# Nanobody substitutions at a helix and strand surface of lipoate–protein ligase

The surface covered by this nanobody combines two helical stretches with neighbouring strands and loops, and it mixes charged side chains with exposed methionine and leucine. It belongs to lipoate–protein ligase from Candidatus Bathyarchaeota archaeon. Every structure and binding outcome described here is computed, and none is measured.

Target sequence: MERSADYKASGGKLVRIRLTEEAGHIRSVRITGDFFLIPEESVGKLEKMLEDTPLREQEIRLLVNRFYSATQAQGAGVTPDDFVKALLATREV

Starting nanobody: QVQLVETGGGLVQPGGSLRLSCTASGFTVSTEKMTWYRQAPGKQRELVAVILKNEPGGNYTDSVRGRFTISRDNTKNMVYLQMNSLKPEDTAVYYCNVPSKDSWGQGTQVTVSS

Co-folded model of the target and the binder:
Amino acid sequence: MERSADYKASGGKLVRIRLTEEAGHIRSVRITGDFFLIPEESVGKLEKMLEDTPLREQEIRLLVNRFYSATQAQGAGVTPDDFVKALLATREV
Amino acid sequence: QVQLVETGGGLVQPGGSLRLSCTASGFTVSTEKMTWYRQAPGKQRELVAVILKNEPGGNYTDSVRGRFTISRDNTKNMVYLQMNSLKPEDTAVYYCNVPSKDSWGQGTQVTVSS
Repeated sequence: MERSADYKASGGKLVRIRLTEEAGHIRSVRITGDFFLIPEESVGKLEKMLEDTPLREQEIRLLVNRFYSATQAQGAGVTPDDFVKALLATREV
Repeated sequence: QVQLVETGGGLVQPGGSLRLSCTASGFTVSTEKMTWYRQAPGKQRELVAVILKNEPGGNYTDSVRGRFTISRDNTKNMVYLQMNSLKPEDTAVYYCNVPSKDSWGQGTQVTVSS
């Protein structure tokens, strides 16, 4: 099952989520938008970490926060909370 | 067929320790994300710890960070939860889970009481 959301971060940037979900779990996810992360390739690491994750706040927030601490990622116009909310927004039909 | 069996629960005093074990069959734990959850009476099931495919260490919720350690033993196809400095609020049924298979064990009761 495919789910998507276009989420506007509080800093005005677009966070676009496209994911496949099965039985409440993310099977694959693509995160795009006009935000800027340093290092640039770090978004792919977050996408990989989210595979087989329940589409639930506790699990998503744990992994997003881990992603930032493990990669030292810095986002222009986007915060860790913005990614969490964008991912959860895909649950809207 | 995928099965998970938790063992090692019991009654322990505050400040004590327990090690929970999760024996897996029908798949290999070394190639999977593995998760511990717990559920206290009258509460929603909550996340405790996650060990990712590519990481030697675990990831923990704030309520258990520094006290609990998730690990795996690939030679025995097992996952562990070492629980130290136990508190009464840790009392719950603990469940092992393999998210990729949407499979759960039957749970093991942990009771922390004086």

Numbering is sequential along each chain and follows no antibody scheme. Each round is compared with the parent sequence, the best design up to that point.

In the starting model, binder Lys33 in CDR1 hydrogen-bonds to target Met49, Glu51 and Thr53. CDR2 meets target Asp52, Leu62, Leu63 and Arg66, while CDR3 rests against Asp52. From the binder's framework, Tyr37 contacts target Glu59, and Leu47 contacts target Gln58, Glu59 and Leu62.

## The target's His25 and Asp52 strands and adjacent helices

Round 1 introduces D102L in CDR3, and predicted affinity rises sharply. The original aspartate only grazes target Ala23 and His25, whereas leucine packs against both, and binder Leu52 gains contact with target Met49. A nonpolar side chain probably suits the methyl group and ring here better than a carboxylate, which is costly to strip of water. This variant becomes the parent sequence.

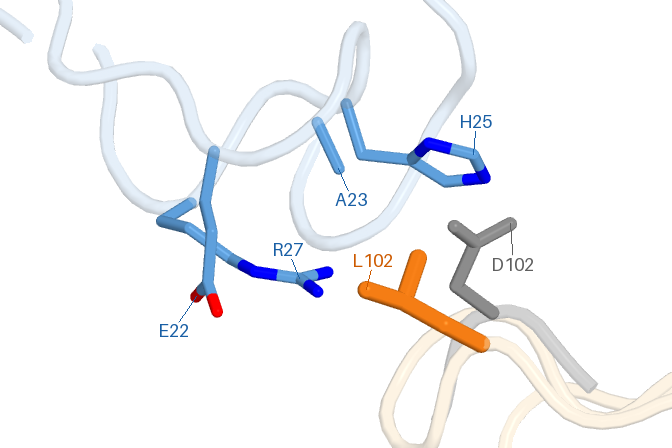
D102L beside target Ala23 and His25, with the old side chain in gray, the new one in orange and target residues in blue. In every panel, a dashed line is a polar contact in that particular model; only those that persist from model to model count as bonds in the text.

Round 2 combines K53R, E55L and P99V, and scores below the parent sequence. Binder Arg53 forms a salt bridge with target Asp52, and Val99 adds contacts with target His25 and Arg27. Binder Leu55 trades the salt bridge to target Arg66 for packing, while binder Leu47 and Leu52 lose target Leu62 and Met49, respectively. The losses may outweigh the gains, but no single substitution can be blamed.

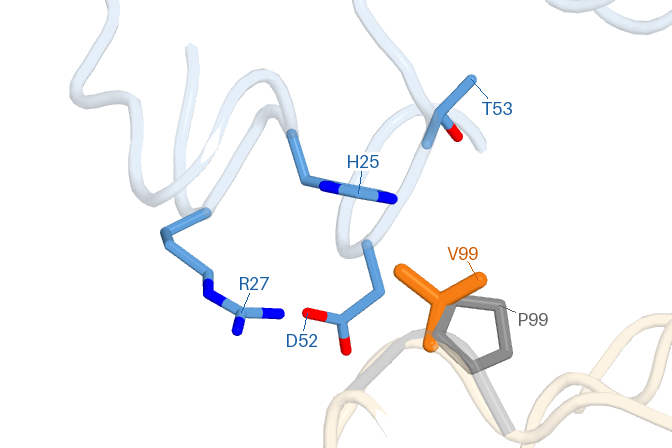
P99V with target His25, Arg27, Asp52 and Thr53.

With N59D, S100D and L102Y, the round 3 variant is expected to be a much weaker binder. It cannot be placed reliably, so its contacts are unknown. In the parent sequence, binder Asn59 engages target Leu62 and Arg66, and Ser100 lies against target Asp52. Repulsion between that aspartate and the binder's new Asp100 is one possible cause.

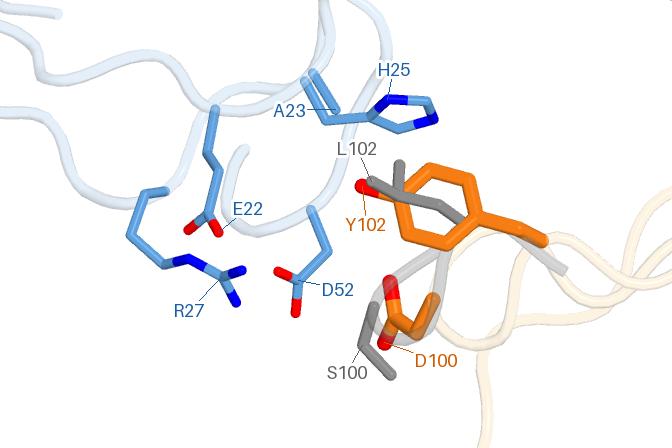
L102Y and S100D near target Ala23, His25, Arg27 and Asp52.

Round 4 tests P99H, which leaves predicted affinity about level. Histidine keeps proline's contact with target Asp52, reaches target Pro54 and hydrogen-bonds to target His25. These additions bring no clear benefit, and the parent sequence stays.

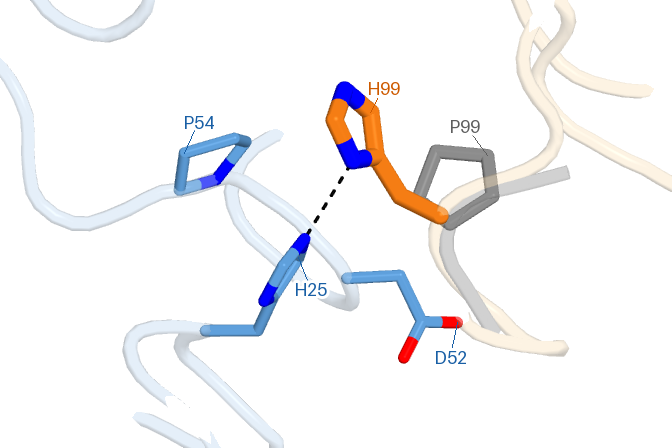
P99H with target His25, Asp52 and Pro54.

## Around target Met49, Thr53 and Leu63

In round 5, K33F, L52V and P99R make the nanobody far less likely to bind, by the model. No dependable arrangement of the complex emerges. Phenylalanine cannot reproduce the hydrogen bonds from binder Lys33 to target Thr53 and the backbone of Met49 and Glu51, although the shorter valine or the new arginine may also contribute.

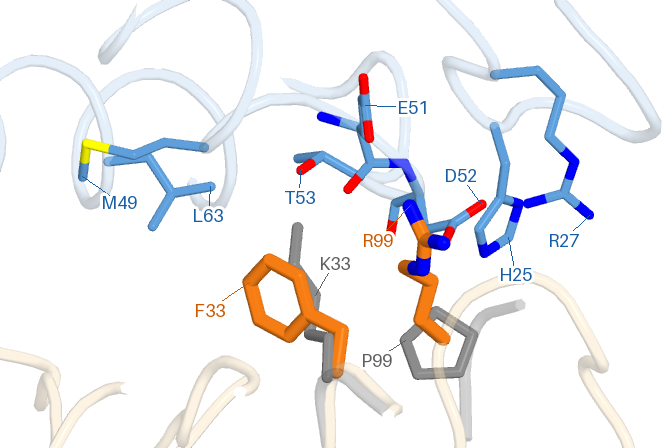
K33F and P99R, laid onto the parent's pose, near target His25, Met49, Glu51, Asp52 and Thr53.

Round 6, carrying K33R, N59T and S100Q, greatly underperforms in silico. Its position on the target is likewise unresolved. Arginine retains lysine's charge, but its broad, flat end may fit the same hydrogen-bond acceptors poorly. The accompanying substitutions leave this uncertain.

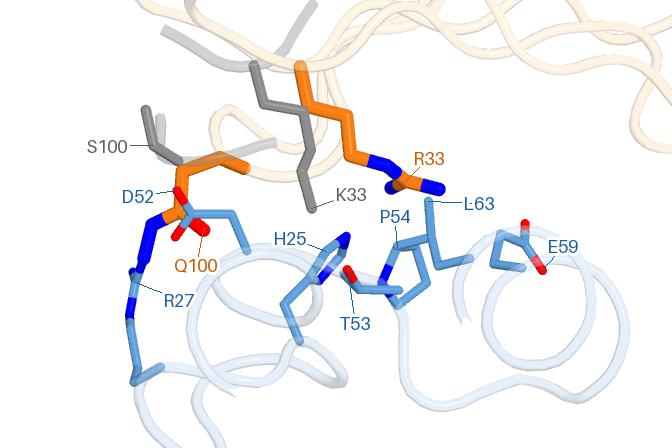
K33R and S100Q near target Arg27, Asp52, Thr53 and Glu59.

Predicted affinity falls steeply with L52F in round 7. Leucine touches both target Met49 and Leu63, but phenylalanine keeps only Leu63. Binder Lys33 exchanges its backbone partner, target Met49, for Asp52, and binder Arg45 gains a backbone hydrogen bond with target Arg56. The larger ring seems to disturb the surrounding fit.

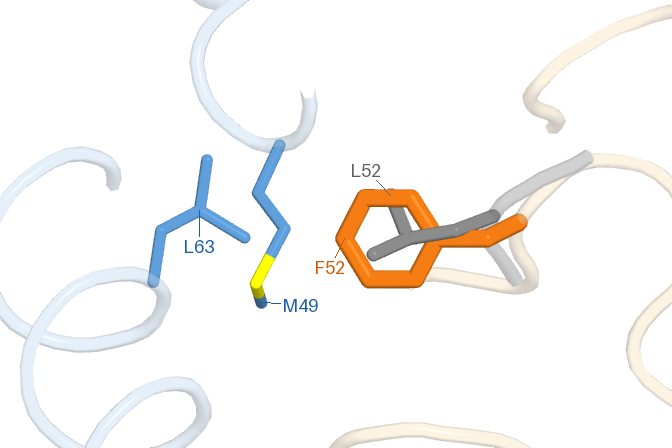
L52F with target Met49 and Leu63.

## CDR3 against target Asp52

Round 8 makes P99F and scores below the parent sequence. Beyond target Asp52, the ring now reaches Thr53, Pro54 and Glu59. However, binder Leu52 loses target Met49, and binder Leu102 loses target Ala23. Accommodating phenylalanine apparently costs useful packing elsewhere.

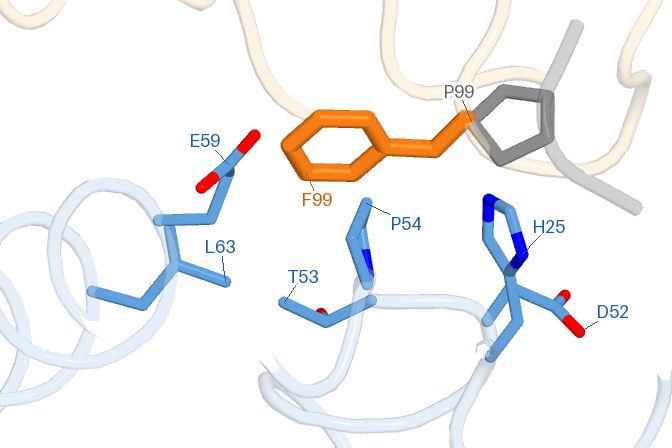
P99F with target Asp52, Thr53, Pro54 and Glu59.

S100A, in round 9, performs much like the parent sequence in silico and is not adopted. Alanine rests on target Asp52 as serine does, suggesting that the hydroxyl contributes little.

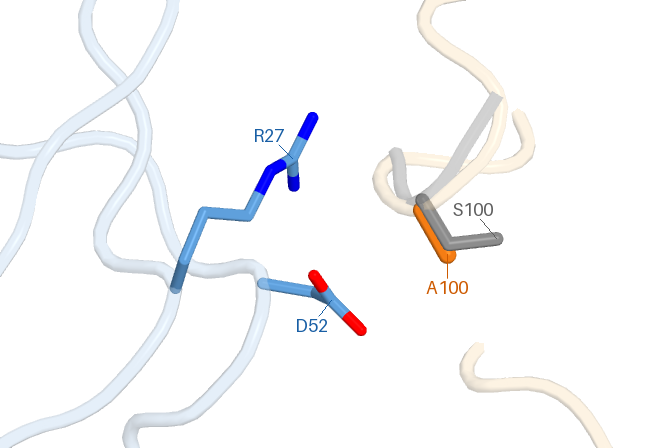
S100A beside target Arg27 and Asp52.

## CDR2 and the target helices

Round 10 tests L52I, and predicted affinity hardly moves. Isoleucine keeps target Met49 but releases Leu63, and the salt bridge from binder Glu55 to target Arg66 disappears. An aliphatic side chain of leucine's size appears adequate despite these losses. The parent sequence is retained.

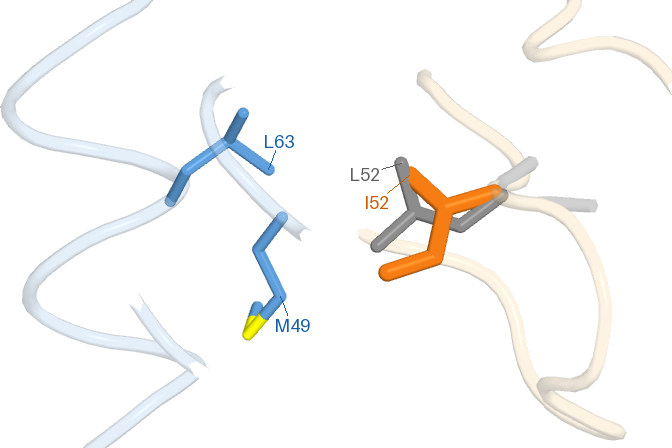
L52I with target Met49 and Leu63.

In round 11, E55D scores about level with the parent sequence, which again stays. The shorter aspartate still forms the salt bridge with target Arg66, so either acid seems to serve.

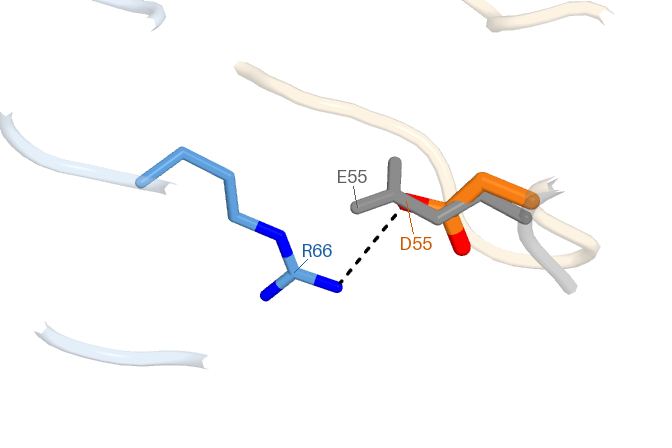
E55D with target Arg66.

## The three CDRs along target Met49 to Thr53

Round 12 brings together K33Q, S100R and L102H, and the variant is expected to be a weaker binder. Binder Gln33 keeps the hydrogen bond to target Thr53 but lacks lysine's bonds to the target backbone. Binder His102 holds target Ala23 without His25, and binder Pro99 shifts from target Asp52 to Pro54. New salt bridges from binder Arg100 and Lys53 to target Asp52 apparently fail to compensate.

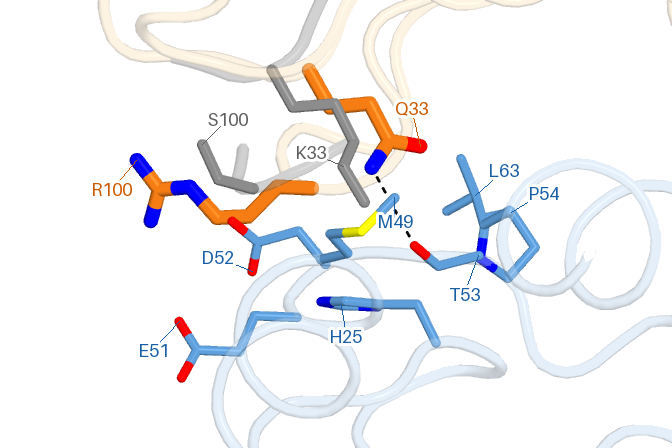
K33Q and S100R with target Met49, Glu51, Asp52 and Thr53.

With K33Q, L52F and S100P in round 13, predicted affinity falls heavily. The model gives no trustworthy placement from which to read contacts. L52F is very damaging alone and could account for much of this, while the shares of glutamine and proline cannot be separated.

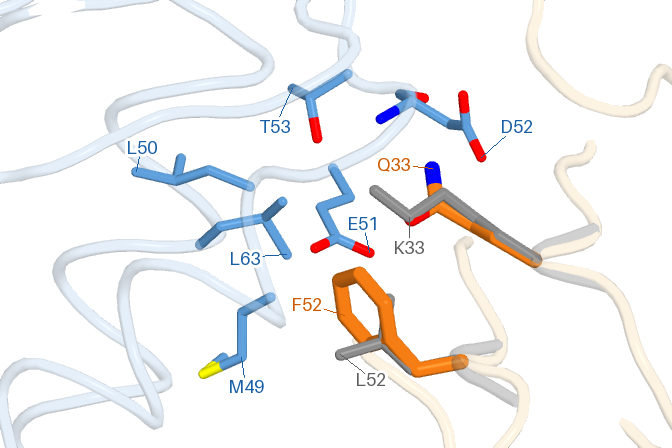
K33Q and L52F, laid onto the parent's pose, near target Met49, Glu51, Thr53 and Leu63.

Round 14 introduces L52A and scores far below the parent sequence. Alanine makes no lasting contact where leucine spans target Met49 and Leu63. Taken with phenylalanine and isoleucine, this suggests that the patch needs a hydrophobic side chain of intermediate size.

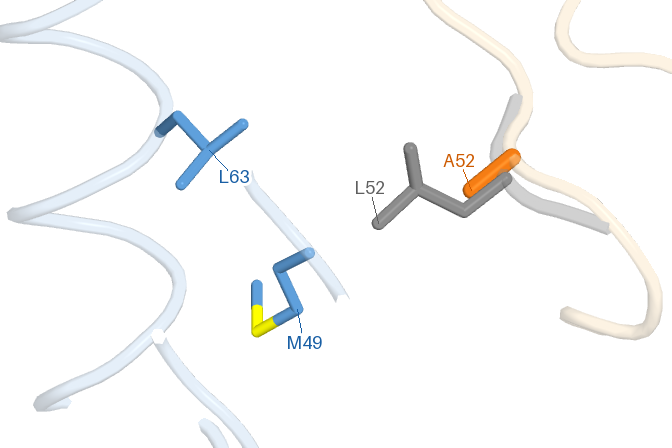
L52A with target Met49 and Leu63.

K53Y underperforms in silico in round 15. Binder Lys53, paired with target Asp52 in the starting model, only brushes target Glu51 in the parent sequence, and tyrosine finds no stable partner. The contacts do not explain the decline, though losing a positive charge near these acids may matter.

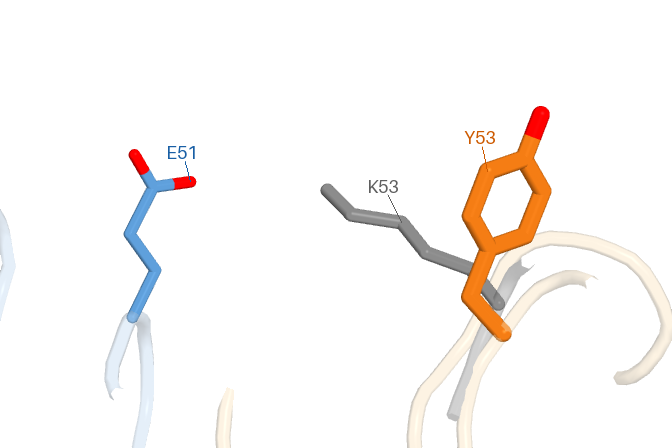
K53Y near target Glu51.

In round 16, S100Y leaves the nanobody much less likely to bind, by the model. Serine sits against target Asp52, whereas the tyrosine variant has no well-defined bound position. Since alanine is tolerated and a variant with flexible arginine still docks, the rigid bulk of the ring is a plausible cause.

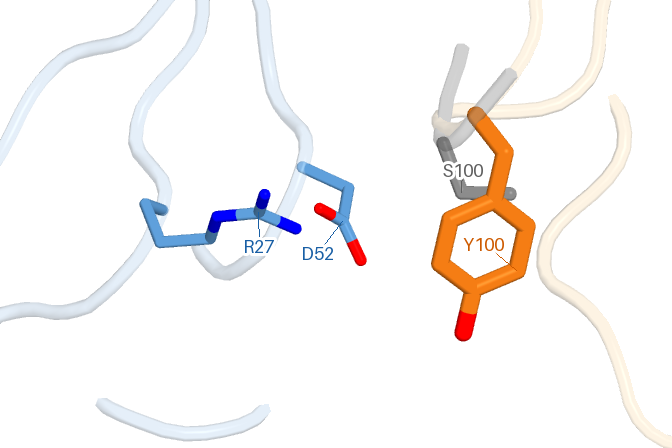
S100Y near target Arg27 and Asp52.

Round 17 makes K33H, which is expected to give a far weaker binder. Histidine merely skims target Lys48, Met49 and Glu51, lysine's hydrogen bonds are gone, and binder Pro99 loses target Asp52. This single substitution suggests that lysine's reach and charged amino group anchor the interface.

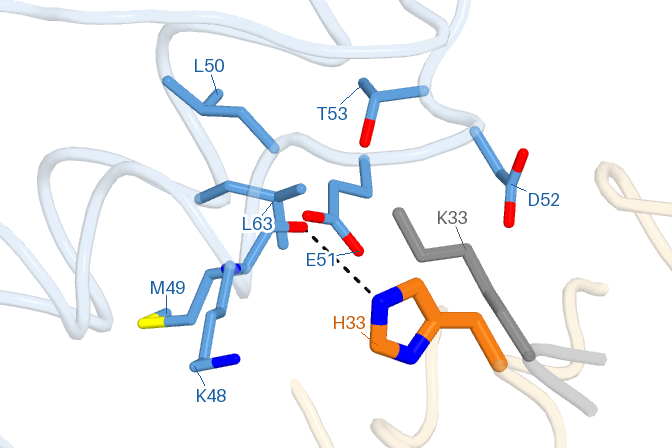
K33H with target Lys48, Met49, Glu51 and Thr53.

Round 18 combines G57N, P99H and S100A, and outperforms the parent sequence in silico. Binder His99 packs against target His25, Asp52 and Pro54, hydrogen-bonds to His25 and adds a backbone hydrogen bond with target Arg27. Binder Ala100 stays on target Asp52, and neither glycine nor asparagine at binder position 57 holds a persistent contact. P99H and S100A are each neutral alone, so the gain may come from their combination or from an indirect effect of G57N. All three are carried forward.

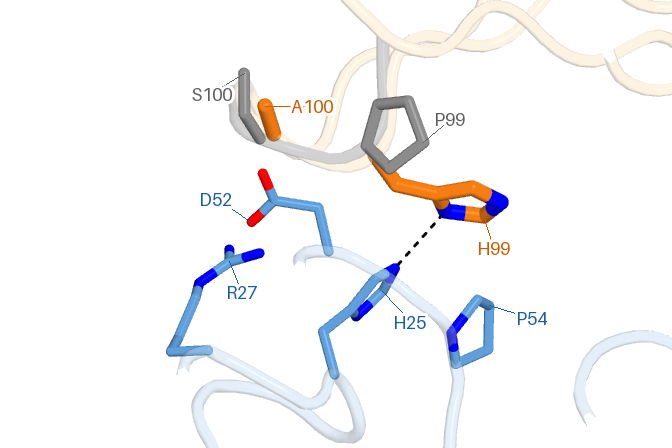
P99H and S100A with target His25, Arg27, Asp52 and Pro54.

## The whole interface

The best design is that of round 18, carrying G57N, P99H, S100A and D102L. It scores far above the starting nanobody, and its interface is predicted with moderate confidence.

Final sequence: QVQLVETGGGLVQPGGSLRLSCTASGFTVSTEKMTWYRQAPGKQRELVAVILKNEPNGNYTDSVRGRFTISRDNTKNMVYLQMNSLKPEDTAVYYCNVHAKLSWGQGTQVTVSS

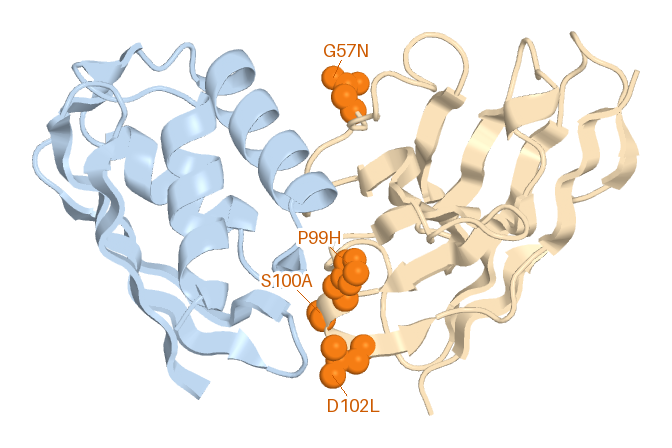
The final complex, with the target in pale blue, the binder in pale orange and side chains that differ from the start as orange spheres.

The predictions favor lysine at binder position 33, hydrogen-bonding to target Thr53 and the backbone of Met49 and Glu51. They also favor leucine or isoleucine at position 52 for the target's Met49 and Leu63 patch, and leucine at 102 against target Ala23 and His25. Position 100 suits a small serine or alanine, and histidine at 99 accompanies a gain only alongside binder Asn57 and Ala100.

Either acid at binder position 55 can pair with target Arg66, and Glu55 also reaches target Lys45 in the final model. Binder Tyr37, Leu47 and Asn59 cover the helix from target Gln58 to Arg66, although none is tested alone. Binder Glu32 lies near the like charge of target Asp52, a possible but untested liability.

The predictions argue against replacing binder Lys33, against alanine or phenylalanine at 52, against phenylalanine at 99 and against tyrosine at 53 or 100. Extra salt bridges or packing do not appear to pay when they come at the cost of the lysine's hydrogen bonds or the existing hydrophobic contacts.